Mutating a nanobody against a PemK/MazF toxin

The target was a type II toxin-antitoxin system PemK/MazF family toxin: MNEWEIWLAKVSFEDNPNVIKNRPVLILQNNTAIFISAKITSHAPRNDFPGEYKIIEWETAGLKKESTIRLSKLLPLQKQDFIHKLGKLQALDQFNVQRLLKQLYS

The starting nanobody, numbered sequentially along its chain, was: EVQLVESGGGLVQAGGSLRLSCAASGSIGVLFRMRWYRQAPGKQRELVASIFLTFIKNYVDSVKGRFTISRDNAENTLYLQMNSLKPEDTAVYYCWDDDVTNIENQYWGQGTQVTVSS

The two are predicted to dock like this:
Amino acid sequence: MNEWEIWLAKVSFEDNPNVIKNRPVLILQNNTAIFISAKITSHAPRNDFPGEYKIIEWETAGLKKESTIRLSKLLPLQKQDFIHKLGKLQALDQFNVQRLLKQLYS
Amino acid sequence: EVQLVESGGGLVQAGGSLRLSCAASGSIGVLFRMRWYRQAPGKQRELVASIFLTFIKNYVDSVKGRFTISRDNAENTLYLQMNSLKPEDTAVYYCWDDDVTNIENQYWGQGTQVTVSS
Repeated sequence: MNEWEIWLAKVSFEDNPNVIKNRPVLILQNNTAIFISAKITSHAPRNDFPGEYKIIEWETAGLKKESTIRLSKLLPLQKQDFIHKLGKLQALDQFNVQRLLKQLYS
Repeated sequence: EVQLVESGGGLVQAGGSLRLSCAASGSIGVLFRMRWYRQAPGKQRELVASIFLTFIKNYVDSVKGRFTISRDNAENTLYLQMNSLKPEDTAVYYCWDDDVTNIENQYWGQGTQVTVSS
């Protein structure tokens, strides 16, 4: 599991942490035991929330439909939370995500 | 809970170099943003350098070109390479980190003294 890879992973929900669903996630940082990740959704970006990034090259990245990365609330996932690799975020999207992350967290 | 321990400080002549380290222990997988701060006697603590996701680095103007921040995610260690040291760099240097799950949780080291003589 490497940075910029997209994996299907078990993710608990913010509103109900007892609900665990399988969702695509983007791996942003490998801290060995913990992988700081961002959830990916097929919903359009939410205009009233920061850090909503619409993926440009989603099909090449291994996703089945247009998708949004939610960068405003990152997730600490463990190795056992990851199910299988879907693909990798492409270079244009990596650049745009890095720029948005700098704005959100610098 | 995360504990941060700085090391590598000391007495050095102007123009010299030091390398500071900050070793993290405890629940270190949640470490998110990392920074070096410094506090000179009688002054407020100031940000020196910051690093985010190994590739976003920022420096206060007074240290640009002289100091380099880096981190080793595998060892969970933060570094500050300090070159061309000046007497005004004399301070206690502090390592700072926050928690990706709750950014209100911030962790500070106890600090390491850097003294630059003319």

All structures and binding effects described here were computed, not measured.

The first candidate combined Val30→Ser in CDR1 with Val100→Phe in CDR3. Val30 had no steady contact, while Val100 lay against the target's Ile36, Leu74 and Pro76. The calculation had no real preference, so the starting design remained the parent. Ser30 grazed target Ile34, and Phe100 traded Ile36 for Leu75, apparently rearranging hydrophobic contact without net gain.

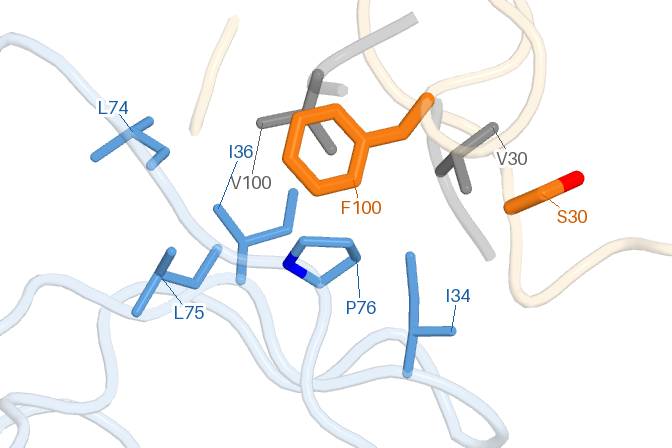
Val100→Phe and Val30→Ser are shown near Ile34, Ile36, Leu74 and Pro76, with old side chains gray, new ones orange and target residues blue. Each close-up shows one of several predicted models, with close polar atoms joined by dashes; the text follows the consensus of the predictions, so the two can differ.

Next came Phe32→Leu in CDR1 and Phe55→Tyr in CDR2. Phe32 had touched the target's Leu74 and Tyr105, and Phe55 its Trp4 and Gln98. The pair was strongly favored by the calculation and became the parent. Leu32 met target Ile36, while Tyr55 kept the ring's partners and hydrogen-bonded to the backbone of target Leu28. That hydroxyl plausibly anchored the loop, though either mutation could have contributed.

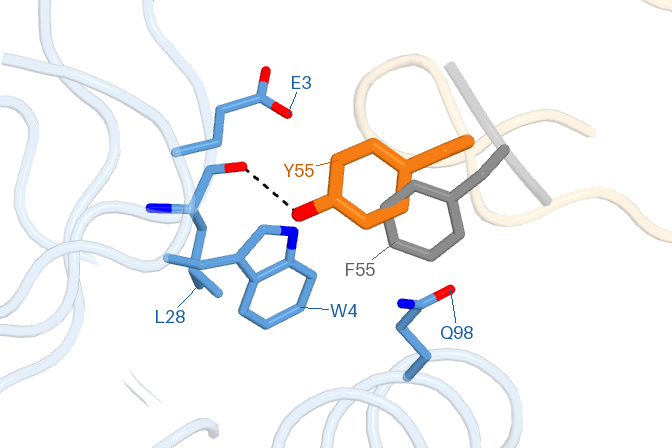
Phe55→Tyr is shown with target Trp4, Leu28 and Gln98.

Val30→Tyr was then paired with Arg33→Lys in CDR1. Val30 now rested on target Ile34 and Ile36, and Arg33 lay against target Tyr105, hydrogen-bonding to its backbone. This candidate underperformed badly in silico and was dropped. Tyr30 kept only Ile36, and Lys33 only the hydrogen bond, so thinner packing may have been responsible.

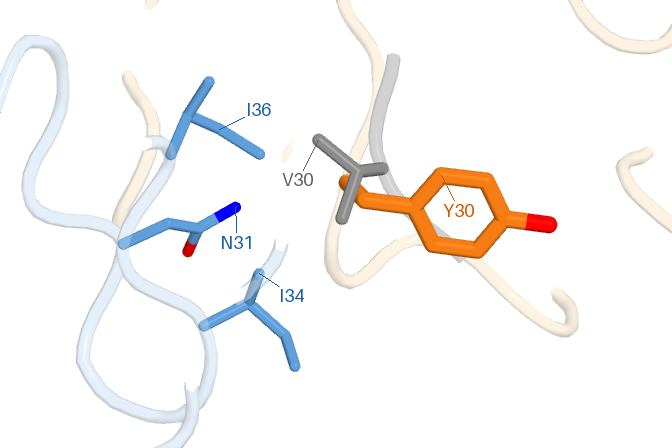
Val30→Tyr is shown with target Asn31, Ile34 and Ile36.

Val30→Tyr returned, again replacing the valine against target Ile34 and Ile36, now with Asp98→Gln at a CDR3 position lacking steady contact. This combination outperformed the parent in silico and replaced it. Tyr30 reached target Pro76, a reasonable partner for an aromatic ring. Gln98 made no steady contact, so any benefit from removing the charge was presumably indirect.

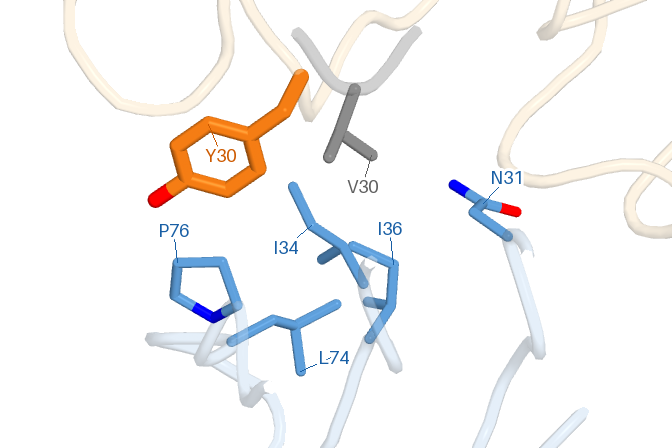
Val30→Tyr is shown with target Ile34, Ile36 and Pro76.

Tyr55→Leu replaced the ring that touched target Trp4, Leu28 and Gln98 and bonded to the Leu28 backbone. It was expected to hurt greatly and was not kept. Leucine retained only Trp4, suggesting that hydrophobicity could not substitute for tyrosine's reach and hydroxyl.

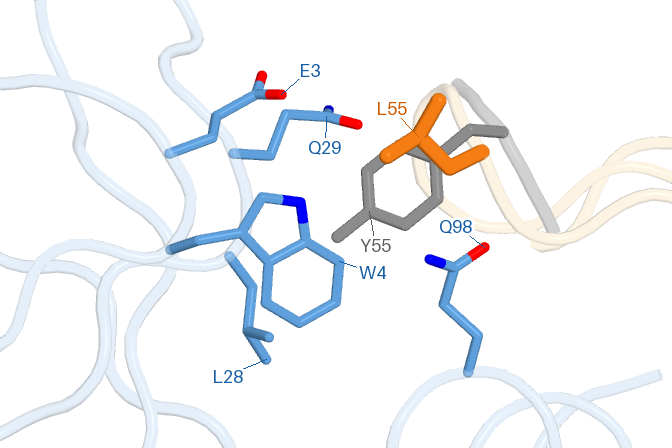
Tyr55→Leu is shown with target Trp4, Leu28 and Gln98.

Another candidate changed two CDR2 rings, through Phe52→Val and Tyr55→Asn. Phe52 had bridged target Leu74 and Tyr105, while Tyr55 held its site by target Trp4. The calculation strongly disfavored the pair, and the parent stayed. Val52 kept only Tyr105, and Asn55 just brushed target Gln98. Both were probably too short to cover the same surface.

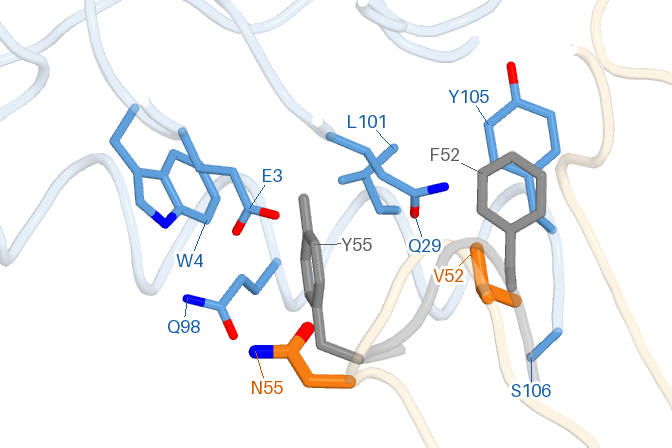
Tyr55→Asn and Phe52→Val are shown with target Trp4, Gln98 and Tyr105.

Tyr30→Val and Tyr55→Phe restored two starting residues, replacing the tyrosines at target Pro76 and Leu28, respectively. The candidate heavily underperformed in silico and was discarded. Val30 returned to target Ile34 and Ile36, while Phe55 met target Gln98 and Leu101 without the backbone hydrogen bond. This fitted a role for the hydroxyl without isolating it.

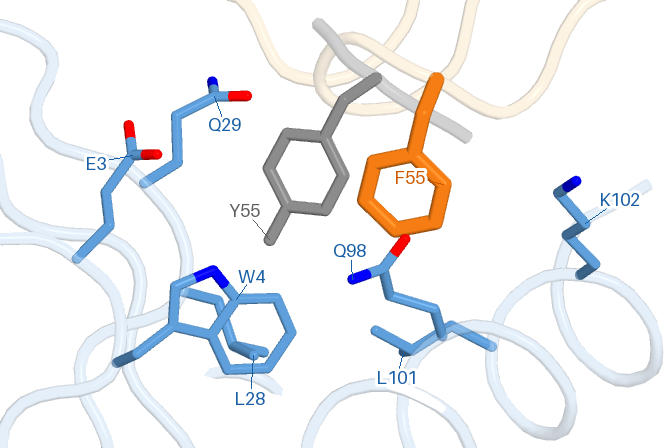
Tyr55→Phe is shown with target Trp4, Leu28, Gln98 and Leu101.

Arg33→Lys was then tried alone, with the arginine now bonded to the backbone of target Ser106. It was expected neither to help nor to hurt, and arginine stayed. Lys33 lay against target Tyr105, so another long, positive side chain seemed acceptable. This candidate differed from the earlier Tyr30 and Lys33 design only by the binder's Gln98, hinting that the glutamine mattered in a way the contacts did not explain.

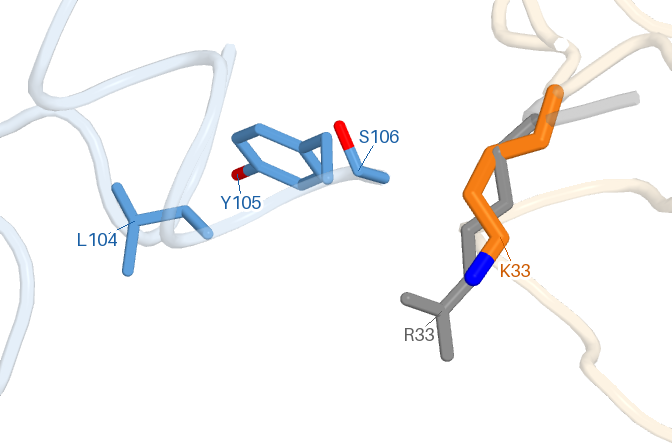
Arg33→Lys is shown with target Leu104, Tyr105 and Ser106.

Leu53→Tyr enlarged a CDR2 residue lodged against target Gln29 and Ile36. It was sharply disfavored by the calculation and set aside. Tyr53 kept Gln29 and hydrogen-bonded to target Glu3, but left Ile36. The pose shifted, and the binder's Leu31 and Phe52 both lost target Leu74. The new bond apparently could not repay the disturbed packing.

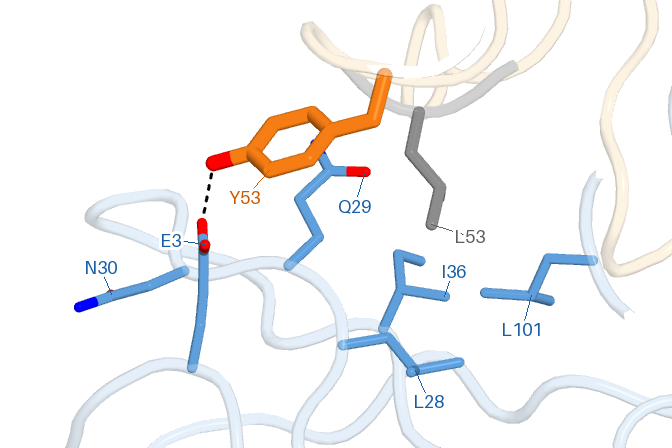
Leu53→Tyr is shown with target Glu3, Gln29 and Ile36.

Arg33→Glu came with Ser50→Leu in CDR2. Arg33 had bonded to the backbone of target Ser106, a residue Ser50 only grazed. Together they were expected to hurt considerably, leaving the parent in place. Glu33 hardly reached target Tyr105, and Leu50 found no steady partner. A negative charge may have been unwelcome near the end of the target chain, though leucine's bulk could also have contributed.

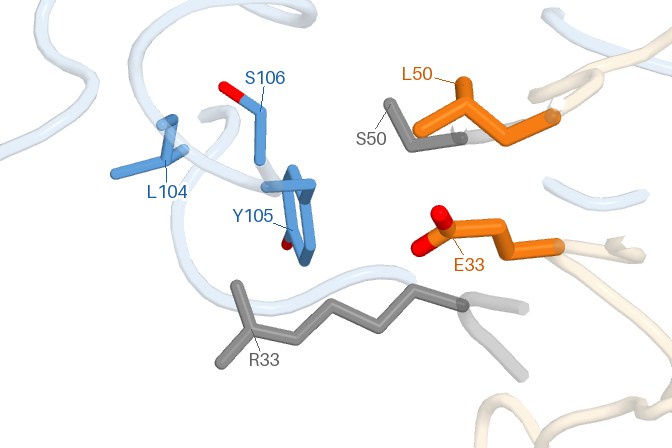
Arg33→Glu and Ser50→Leu are shown with target Leu104, Tyr105 and Ser106.

Ser50→Glu and Tyr55→Phe changed the serine skimming target Ser106 and the tyrosine bonded to target Leu28. This candidate underperformed by a wide margin in silico and was dropped. Glu50 made no steady contact, Phe55 touched target Trp4, Gln98 and Leu101, and the pose moved. Either the added charge or the missing hydroxyl might have unsettled it.

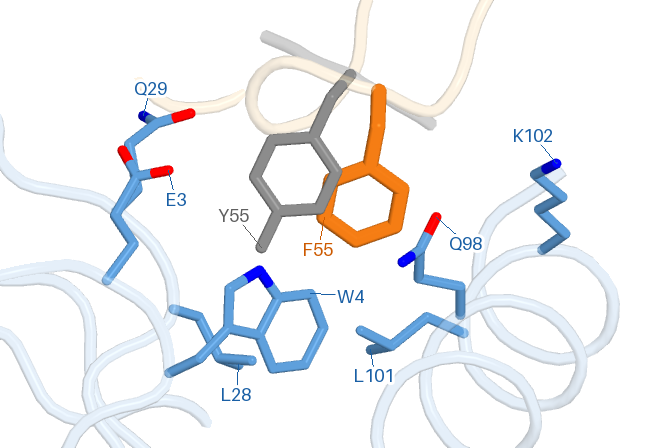
Tyr55→Phe is shown with target Trp4, Leu28, Gln98 and Leu101.

Thr54→His altered a CDR2 residue that rested on target Gln29 and made hydrogen bonds there, including a backbone one. It was expected to help and became the parent. His54 preserved the packing and backbone bond while also touching and hydrogen-bonding to target Glu3. The framework's Asn73 gained a bond to Gln29. The longer, polar imidazole seemed to reach the acid without sacrificing the loop's existing hold.

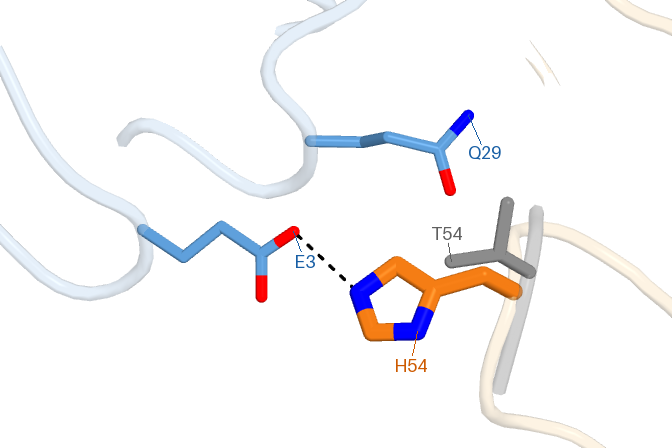
Thr54→His is shown with target Glu3 and Gln29.

Ser50→Asn was combined with Ile56→Ser in CDR2. Ser50 had brushed target Ser106, while Ile56 sat against Gln98, Leu101 and Lys102 on a target helix. The calculation strongly disfavored this candidate, and it was not kept. Asn50 met Ser106 and bonded to the backbone of target Tyr105, but Ser56 only skimmed Lys102. Lost helix packing may have outweighed the polar gain.

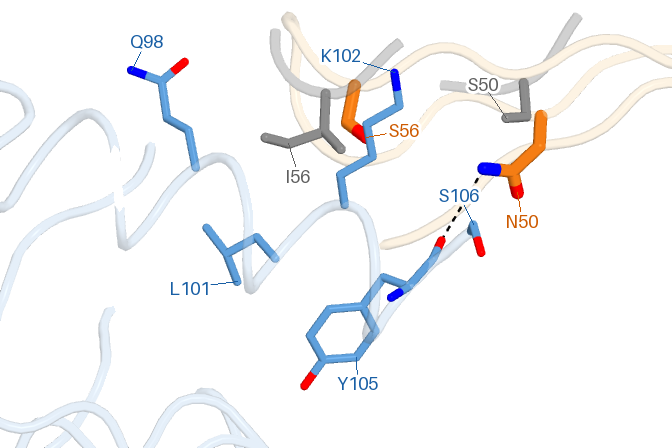
Ile56→Ser and Ser50→Asn are shown with target Gln98, Leu101, Lys102, Tyr105 and Ser106.

Tyr30→Asn and Leu53→Gly followed. Tyr30 had covered target Ile34 and Pro76, and Leu53 target Gln29 and Ile36. The pair was expected to hurt severely and was discarded. Both replacements made only glancing contacts, and His54 lost its backbone bond to target Gln29. The smaller residues probably left hydrophobic surface uncovered, and glycine may have loosened the loop.

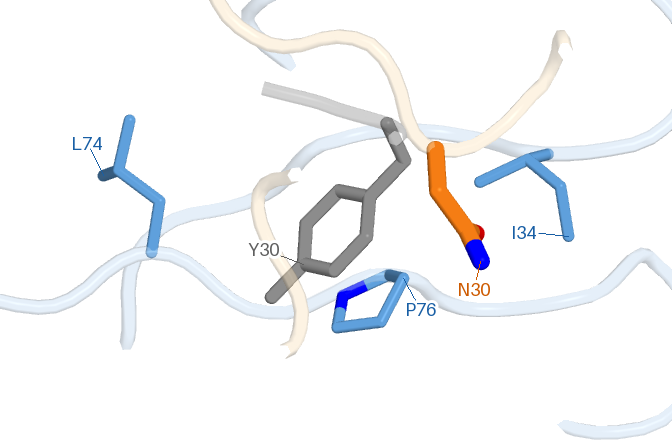
Tyr30→Asn is shown with target Ile34, Leu74 and Pro76.

Tyr30→Phe and Leu31→Tyr changed CDR1 neighbors, the first lying on target Ile34 and Pro76, the second on target Ile36 and Leu74. They greatly underperformed in silico, so the parent stood. Neither new ring made steady contact, and the binder's Arg35 lost its bond to the backbone of target Ser106. Perhaps the bulkier residue at 31 could not fit and pulled its neighbor away.

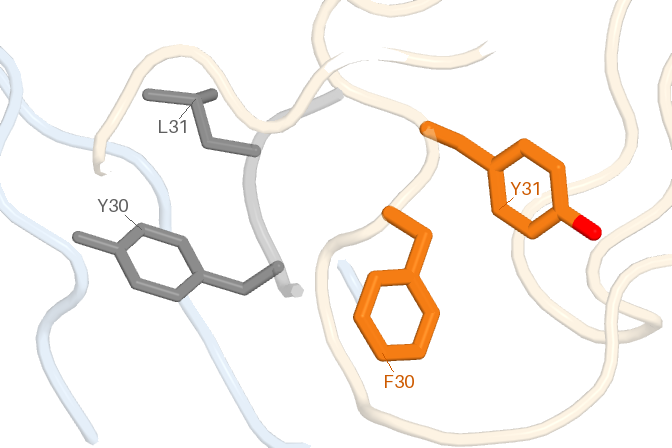
Tyr30→Phe and Leu31→Tyr are shown with the old binder laid onto the new pose and no target residue close enough to draw.

Arg33→Phe was paired with Asn58→Trp in CDR2. Arg33 had lain against target Tyr105, and Asn58 had hydrogen-bonded to target Lys102 and Ser106. The calculation heavily disfavored the combination, and it was dropped. Phe33 touched Tyr105 and Ser106, and Trp58 touched Lys102 and Ser106, but neither formed hydrogen bonds. This edge of the target seemed to prefer polar partners.

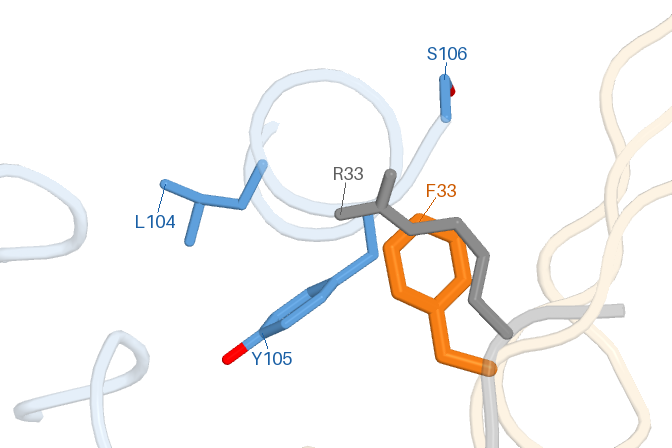
Arg33→Phe is shown with target Leu104, Tyr105 and Ser106.

Tyr55→Ser removed the ring against target Trp4, Leu28 and Gln98, with its bond to the Leu28 backbone. It was expected to hurt greatly and was not adopted. Ser55 had no steady contact, and His54 lost its packing against target Glu3. A hydroxyl was apparently of little use without a ring to position it.

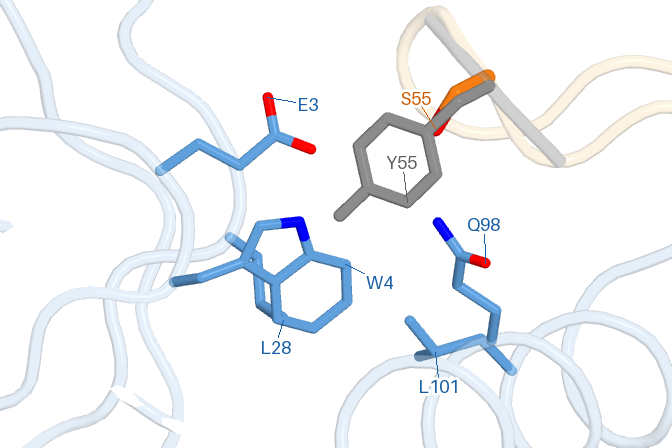
Tyr55→Ser is shown with target Trp4, Leu28 and Gln98.

The best design carried Val30→Tyr, Phe32→Leu, Thr54→His, Phe55→Tyr and Asp98→Gln. It far outperformed the start in silico, with a confidently predicted interface, and its sequence was: EVQLVESGGGLVQAGGSLRLSCAASGSIGYLLRMRWYRQAPGKQRELVASIFLHYIKNYVDSVKGRFTISRDNAENTLYLQMNSLKPEDTAVYYCWDQDVTNIENQYWGQGTQVTVSS

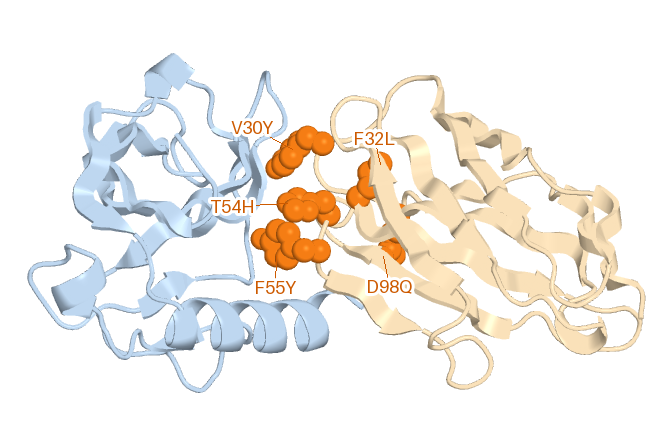
The final complex is shown with the target pale blue, the binder pale orange and side chains differing from the start as orange spheres.

The predictions favored a binder centered on CDR2. The clearest preference was tyrosine at 55, with its ring against target Trp4 and Gln98 and its hydroxyl reaching the Leu28 backbone. They also favored histidine at 54 for target Glu3 and Gln29, and leucine over tyrosine at 53 for target Ile36.

Paired mutations gave less certain support to the binder's Tyr30, Leu31 and Phe52 over the target's hydrophobic Ile34, Ile36, Leu74 and Pro76, and to Ile56 against the target helix. Near the target's chain end, the calculation favored a small residue at 50, polar Asn58, and arginine or lysine at 33. It disfavored designs that shrank the main packing residues, put bulky rings at 31, 53 or 58, or placed acids at 33 or 50. New hydrogen bonds appeared to pay off when the surrounding packing survived.